Interviewer: This site on a winged helix-turn-helix transcriptional regulator from Escherichia sets a greasy helix beside a polar strand. How does a nanobody cover one while hydrogen-bonding to the other?

The target: MNTELNFDDETGVLMFGKKSTRLSPKEAALFSSLMHKQQSDSILPRNELAQSVWGERWEVISNNNIQQLILQLRRKIDAVGGPVIIENIYKRGYKMTIHAQGAGNAIRRNLITRFVSLILNFI

The starting nanobody: QVQLVESGGGLVQAGGSLRLSCAASGRTSSILGNGWFRQAPGKERDIVAAIVVKSGRTYYADSVKGRFTISRDNAKNTVYLQMNSLKPEDTAVYYCNALVALPEPGQYETSWGQGTQVTVSS

Structure prediction before any mutation:
Amino acid sequence: MNTELNFDDETGVLMFGKKSTRLSPKEAALFSSLMHKQQSDSILPRNELAQSVWGERWEVISNNNIQQLILQLRRKIDAVGGPVIIENIYKRGYKMTIHAQGAGNAIRRNLITRFVSLILNFI
Amino acid sequence: QVQLVESGGGLVQAGGSLRLSCAASGRTSSILGNGWFRQAPGKERDIVAAIVVKSGRTYYADSVKGRFTISRDNAKNTVYLQMNSLKPEDTAVYYCNALVALPEPGQYETSWGQGTQVTVSS
């Protein structure tokens, strides 16, 4: 059984163990940005977050919009049992950390995630 | 849940043929697709073939194209792998897989069989 959190940034498929889900485009963009910052144990600043998810419209995005997207992403991570915490760092942004036993501190893409992506793309 | 049982493995001479079967039971109406994977000793598990239940669309690894055929009998909830022109490098444990839709929308689960050994002698 796979004990690593796996993510396919092309399809938005998120997988842990036997369970998988598909992230929405906004959720996948947010997760990708958090994952990139997680690799250097860094905070994703609010403005960078908004730019990565909403692009040119980033300046008009409310904190409530961001909070709702974070909540939606947390729900999907929880649904697959992913061993990740997304913290709101007051006045700085959001930080994702991995608490995976035996999986290290990295998020992977594996063969099973590719199979899931293949089936879901062609249903 | 879904349970999968493979059969049809064995010892065969190079150039021979085998047909693997994978019978599904349980929540079989929730199966979205099936795959065959293989793992040779000391190597990582690789995908061999996949099939989408609803459309019948198939996928094959380059190493087996033209030699292997995946198919599915929807009435029996059984997926097959016809393996022709077998080579010693096809020697592996072959695993059946199913991707299953869970009751919660957008949530999925994979199920694996126990595997069946295929040995191709030269």

Designer: Its framework, CDR2 and CDR3 cover the target helix from L111 to F122, while CDR3 pairs with the backbone of target K18 and S20. Every structure and outcome here is predicted, not measured.

Interviewer: The first step makes the mutations S55N in CDR2 and T110N in CDR3. What happens?

Designer: Predicted affinity rises, making this the reference, the best design so far, on which further steps build. Where serine grazed target F122, the longer N55 hydrogen-bonds to its backbone. N110 keeps the backbone bond to target K18, though some framework packing is lost. Either mutation could be responsible.

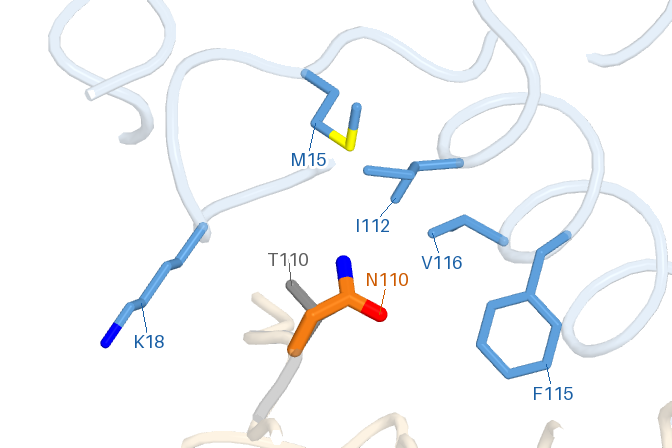
T110N near target K18 and I112, with the old side chain gray, the new orange and target residues blue. The close-ups each come from a single predicted structure, whose polar contacts are dashed; a bond that most other predictions lack is treated as absent in the text.

Interviewer: And L32I in CDR1, with L99F and Y108P in CDR3?

Designer: Predicted affinity falls sharply, with no reliable pose. Proline lacks an amide hydrogen and may disrupt the backbone pairing Y108 had with target S20.

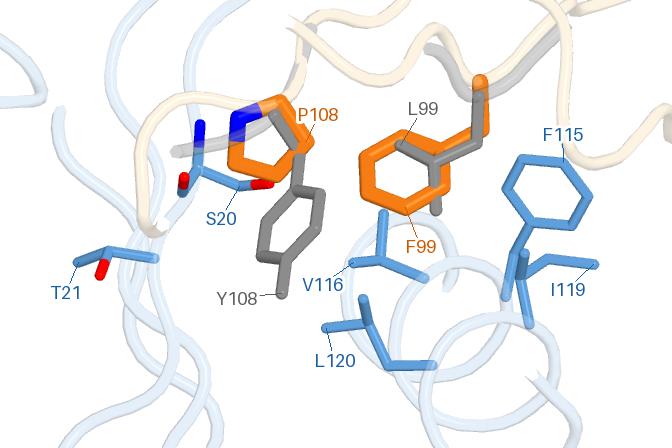
L99F and Y108P near target S20, V116 and L120.

Interviewer: What about Y108R with N110V?

Designer: Again predicted affinity falls steeply, and the pose is uncertain. Both original residues paired with the target strand. Losing tyrosine's ring against target L120 may matter, but valine could also contribute.

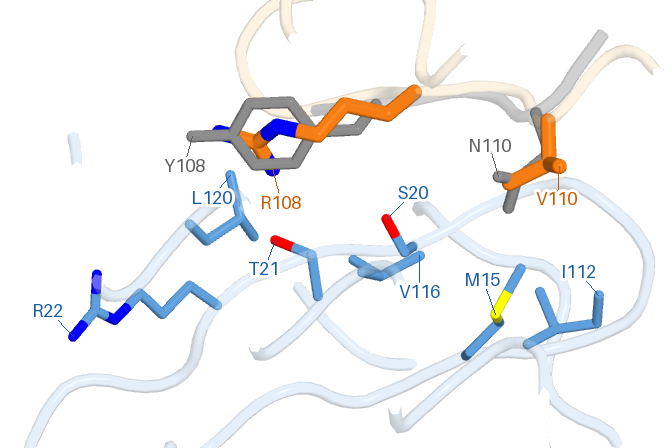
Y108R and N110V near target S20, I112 and L120.

Interviewer: Next come L99F, Q107M and Y108F, all in CDR3.

Designer: Predicted affinity rises, and all three enter the reference. F99 adds target F115 to leucine's contacts with V116, I119 and L120. M107 trades a hydrogen bond to target T21 for packing against A79 and V80, while F108 keeps the backbone bond to target S20. Burying more nonpolar surface plausibly explains their joint gain.

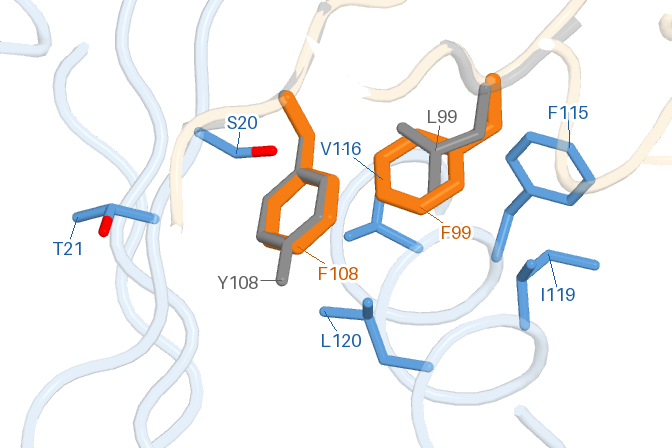
L99F and Y108F near target S20, F115 and L120.

Interviewer: What does R57K do in CDR2?

Designer: Predicted affinity holds about level, so R57 stays. Either side chain rests against target F122, presumably through its long carbon stem.

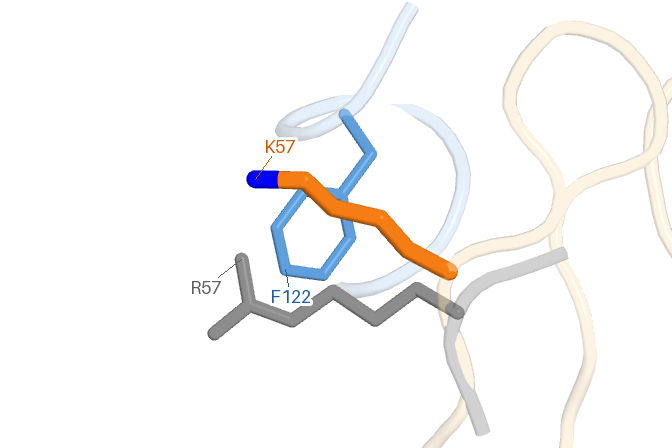
R57K beside target F122.

Interviewer: And V52A, in the same loop?

Designer: Predicted affinity is essentially unchanged, and the reference keeps valine. Alanine retains target F122 but loses I119, while binder N55 regains a bond to the F122 backbone, perhaps compensating.

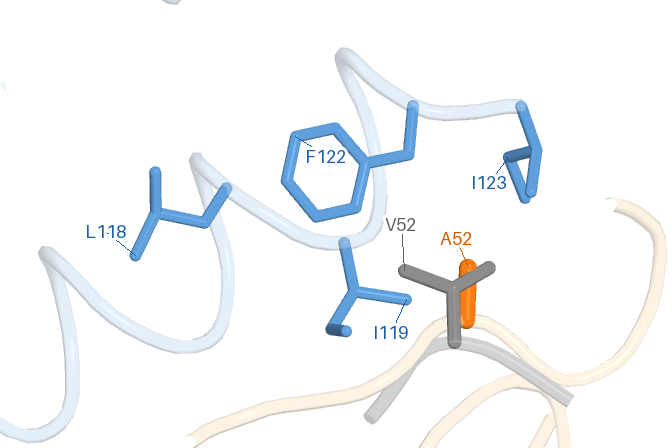
V52A near target I119 and F122.

Interviewer: How about L32M and N34M in CDR1, with K54S in CDR2?

Designer: This step raises predicted affinity and becomes the reference. The new residues only brush the helix, and M32 loosens leucine's contact with target I123. Elsewhere, binder F37 gains target I112, binder R45 gains target L111, and the N55 bond returns. The benefit may therefore be indirect.

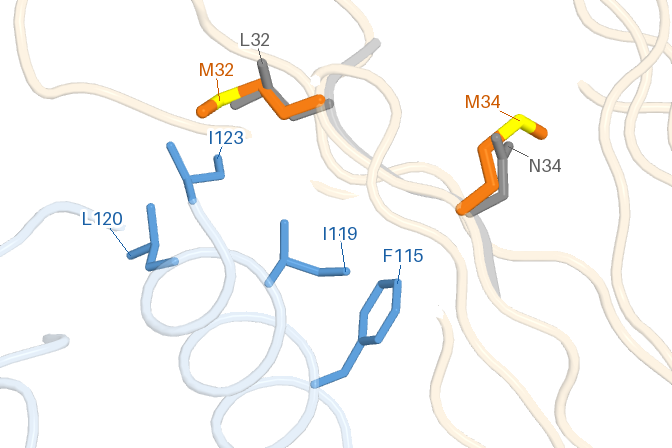
L32M and N34M near target F115 and I123.

Interviewer: Then Y59F in CDR2, with L102R and F108W in CDR3?

Designer: Predicted affinity falls. F59 keeps target L118, and W108 adds target R22 and L120. However, R102 puts positive charge beside target K19, where leucine packed, and binder E109 loses its salt bridge to target K18. Those electrostatic costs may outweigh the extra packing.

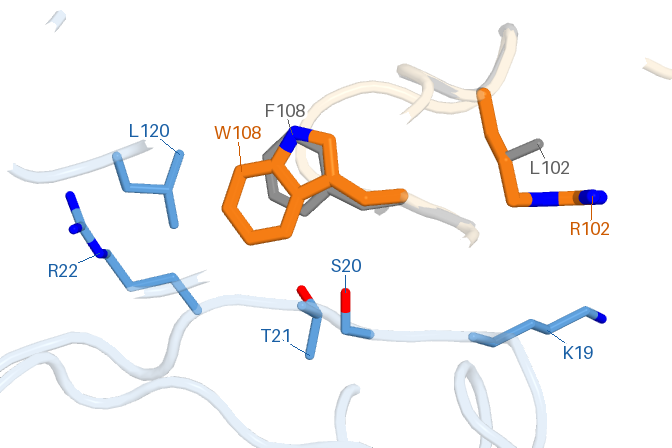
F108W and L102R near target K19, S20 and R22.

Interviewer: What follows from G35P in CDR1, with E109D and N110D in CDR3?

Designer: A large fall in predicted affinity, without a dependable pose. E109 formed a salt bridge with target K18, and N110 lay against target I112. The shorter D109 might reach poorly, D110 might bury a charge, or proline might strain the backbone.

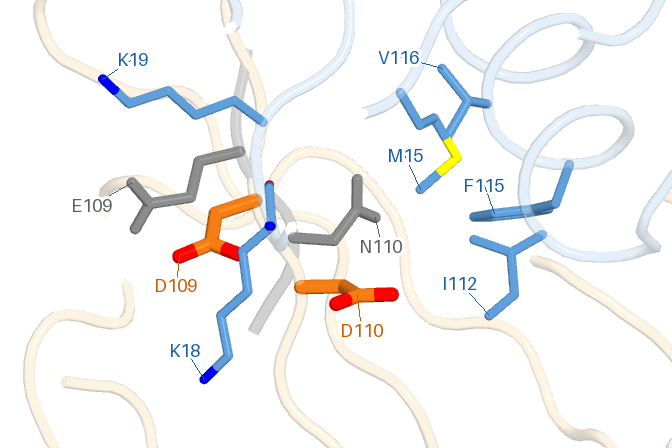
N110D and E109D near target K18 and I112.

Interviewer: And G35R, F108L and E109R?

Designer: Predicted affinity falls far below the reference, and no pose is convincing. Possibly R109 repels target K18, leucine replaces the ring poorly against target S20 and T21, or R35 crowds the space near target F115.

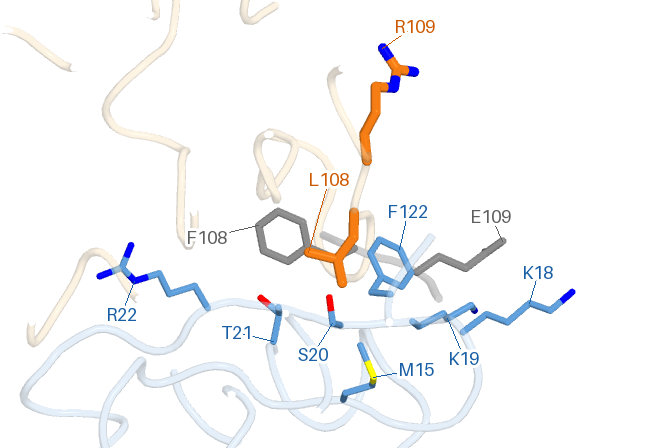
F108L and E109R near target K18, S20 and T21.

Interviewer: Take I51M and V52E in CDR2, with G106N in CDR3.

Designer: Predicted affinity falls, although N106 adds hydrogen bonds to target T21 and R22. M51 remains peripheral, while E52 sets a charge against nonpolar target I119 and F122, a likely cost. The salt bridge to target K18 also disappears.

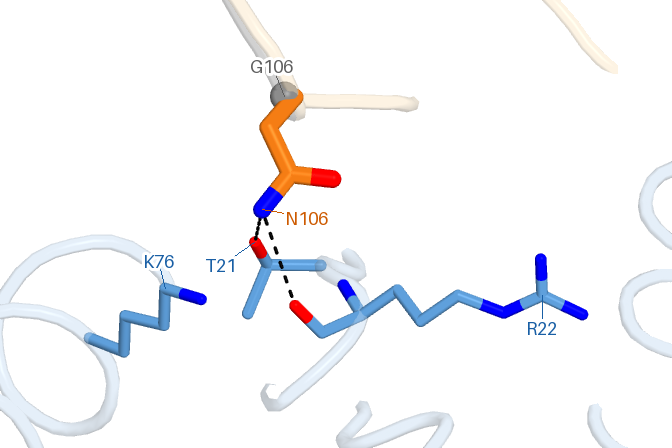
G106N near target T21 and R22.

Interviewer: What about I51V, S54T and Y59D, all in CDR2?

Designer: Here too, predicted affinity falls. D59 swaps tyrosine's packing against target L118 for a salt bridge with R114, and helix contacts thin elsewhere. V51 and T54 make little or no contact. The charge pair may not repay the lost packing.

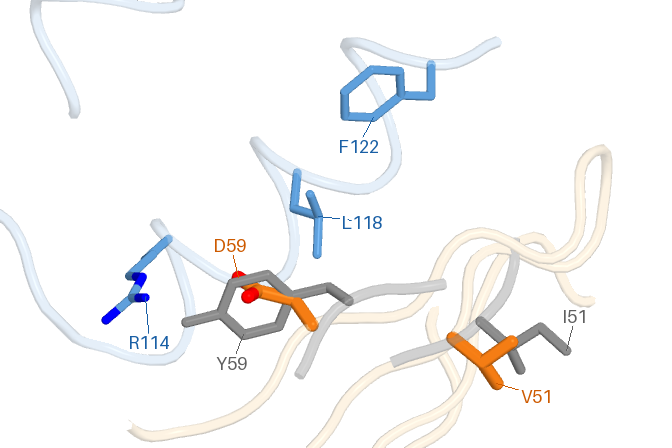
Y59D and I51V near target R114 and L118.

Interviewer: And G33F in CDR1, with F99Y and L102R?

Designer: Predicted affinity falls heavily. F33 gains helix contacts, but Y99 hydrogen-bonds to target S20 and gives up I119 and L120, while R102 again approaches target K19. Displaced packing and repulsion may both contribute.

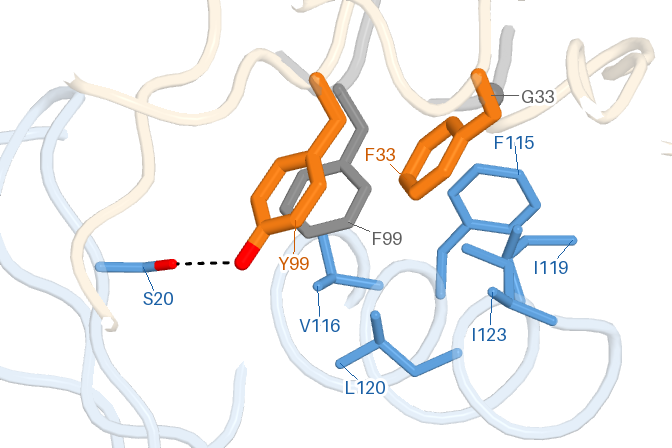
F99Y and G33F near target S20, V116 and I119.

Interviewer: How do M34D, M107E and N110T fare?

Designer: The fall in predicted affinity is large, and the pose is unresolved. T110 restores the starting residue, so suspicion rests more on the acids: E107 replaces methionine against target A79 and V80, and D34 introduces charge near target F115.

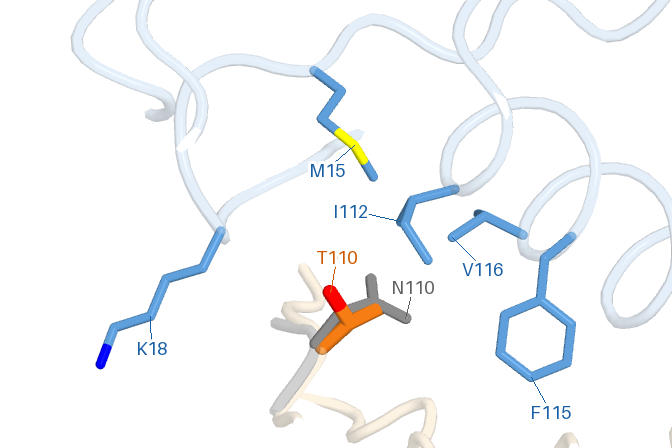
N110T, laid onto the earlier design's pose, near target K18 and I112.

Interviewer: What does V52A do on the current reference?

Designer: Predicted affinity rises, and alanine is kept. As before, it retains target F122 and loses I119, so contacts don't explain the gain. The background now includes M32, M34 and S54, suggesting that the effect depends on context.

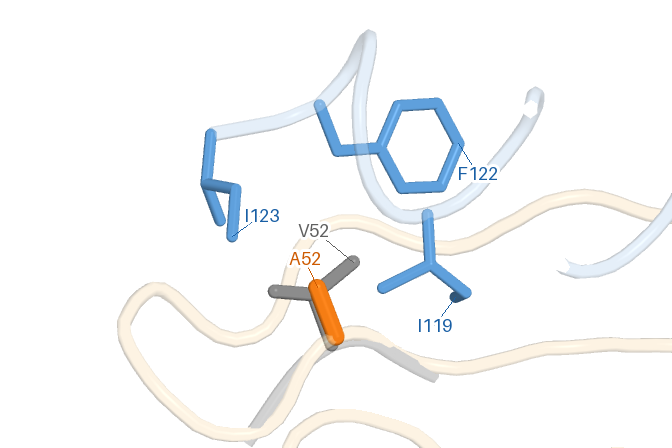
V52A near target I119, F122 and I123.

Interviewer: And F99W, M107A and E109D?

Designer: Predicted affinity falls sharply, leaving no trustworthy pose. Tryptophan may overfill phenylalanine's place on the helix, alanine may miss target A79 and V80, and aspartate shortens the side chain that lay along target K18.

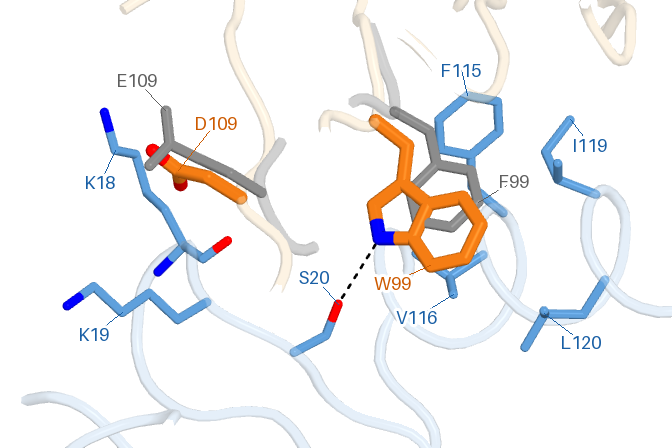
F99W and E109D near target K18, F115 and I119.

Interviewer: Which design is best overall?

Designer: The one carrying L32M, N34M, V52A, K54S, S55N, L99F, Q107M, Y108F and T110N. Its predicted affinity is far above the start's, and its interface is confidently modelled.

Its sequence: QVQLVESGGGLVQAGGSLRLSCAASGRTSSIMGMGWFRQAPGKERDIVAAIAVSNGRTYYADSVKGRFTISRDNAKNTVYLQMNSLKPEDTAVYYCNAFVALPEPGMFENSWGQGTQVTVSS

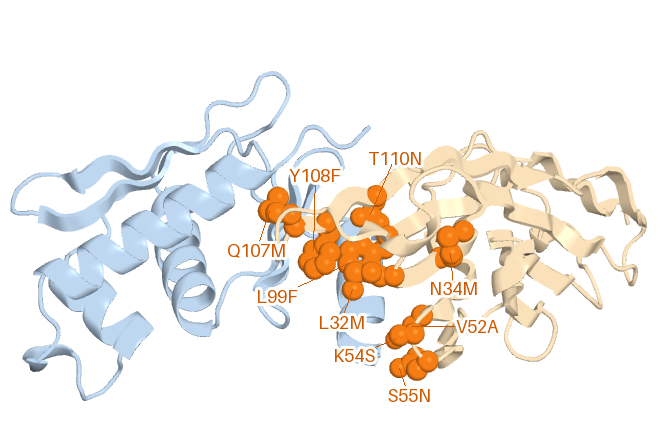
The final complex, target pale blue and binder pale orange, with side chains differing from the start as orange spheres.

Interviewer: So what does this target want?

Designer: The predictions favor nonpolar cover for its helix, from binder F37, Y59, F99 and W112, with small A52 and hydrogen-bonding N55 and R57 around target F122. Along the strand, they favor backbone pairing through binder F108 and N110, with glutamate beside target K18. Nearby, a long nonpolar side chain at binder 107 reaches target A79 and V80.

They disfavor acids against greasy patches, positive charge near target K18 and K19, proline in the paired segment, and rings larger than phenylalanine at binder 99. These warnings come from combined mutations, so each remains an inference.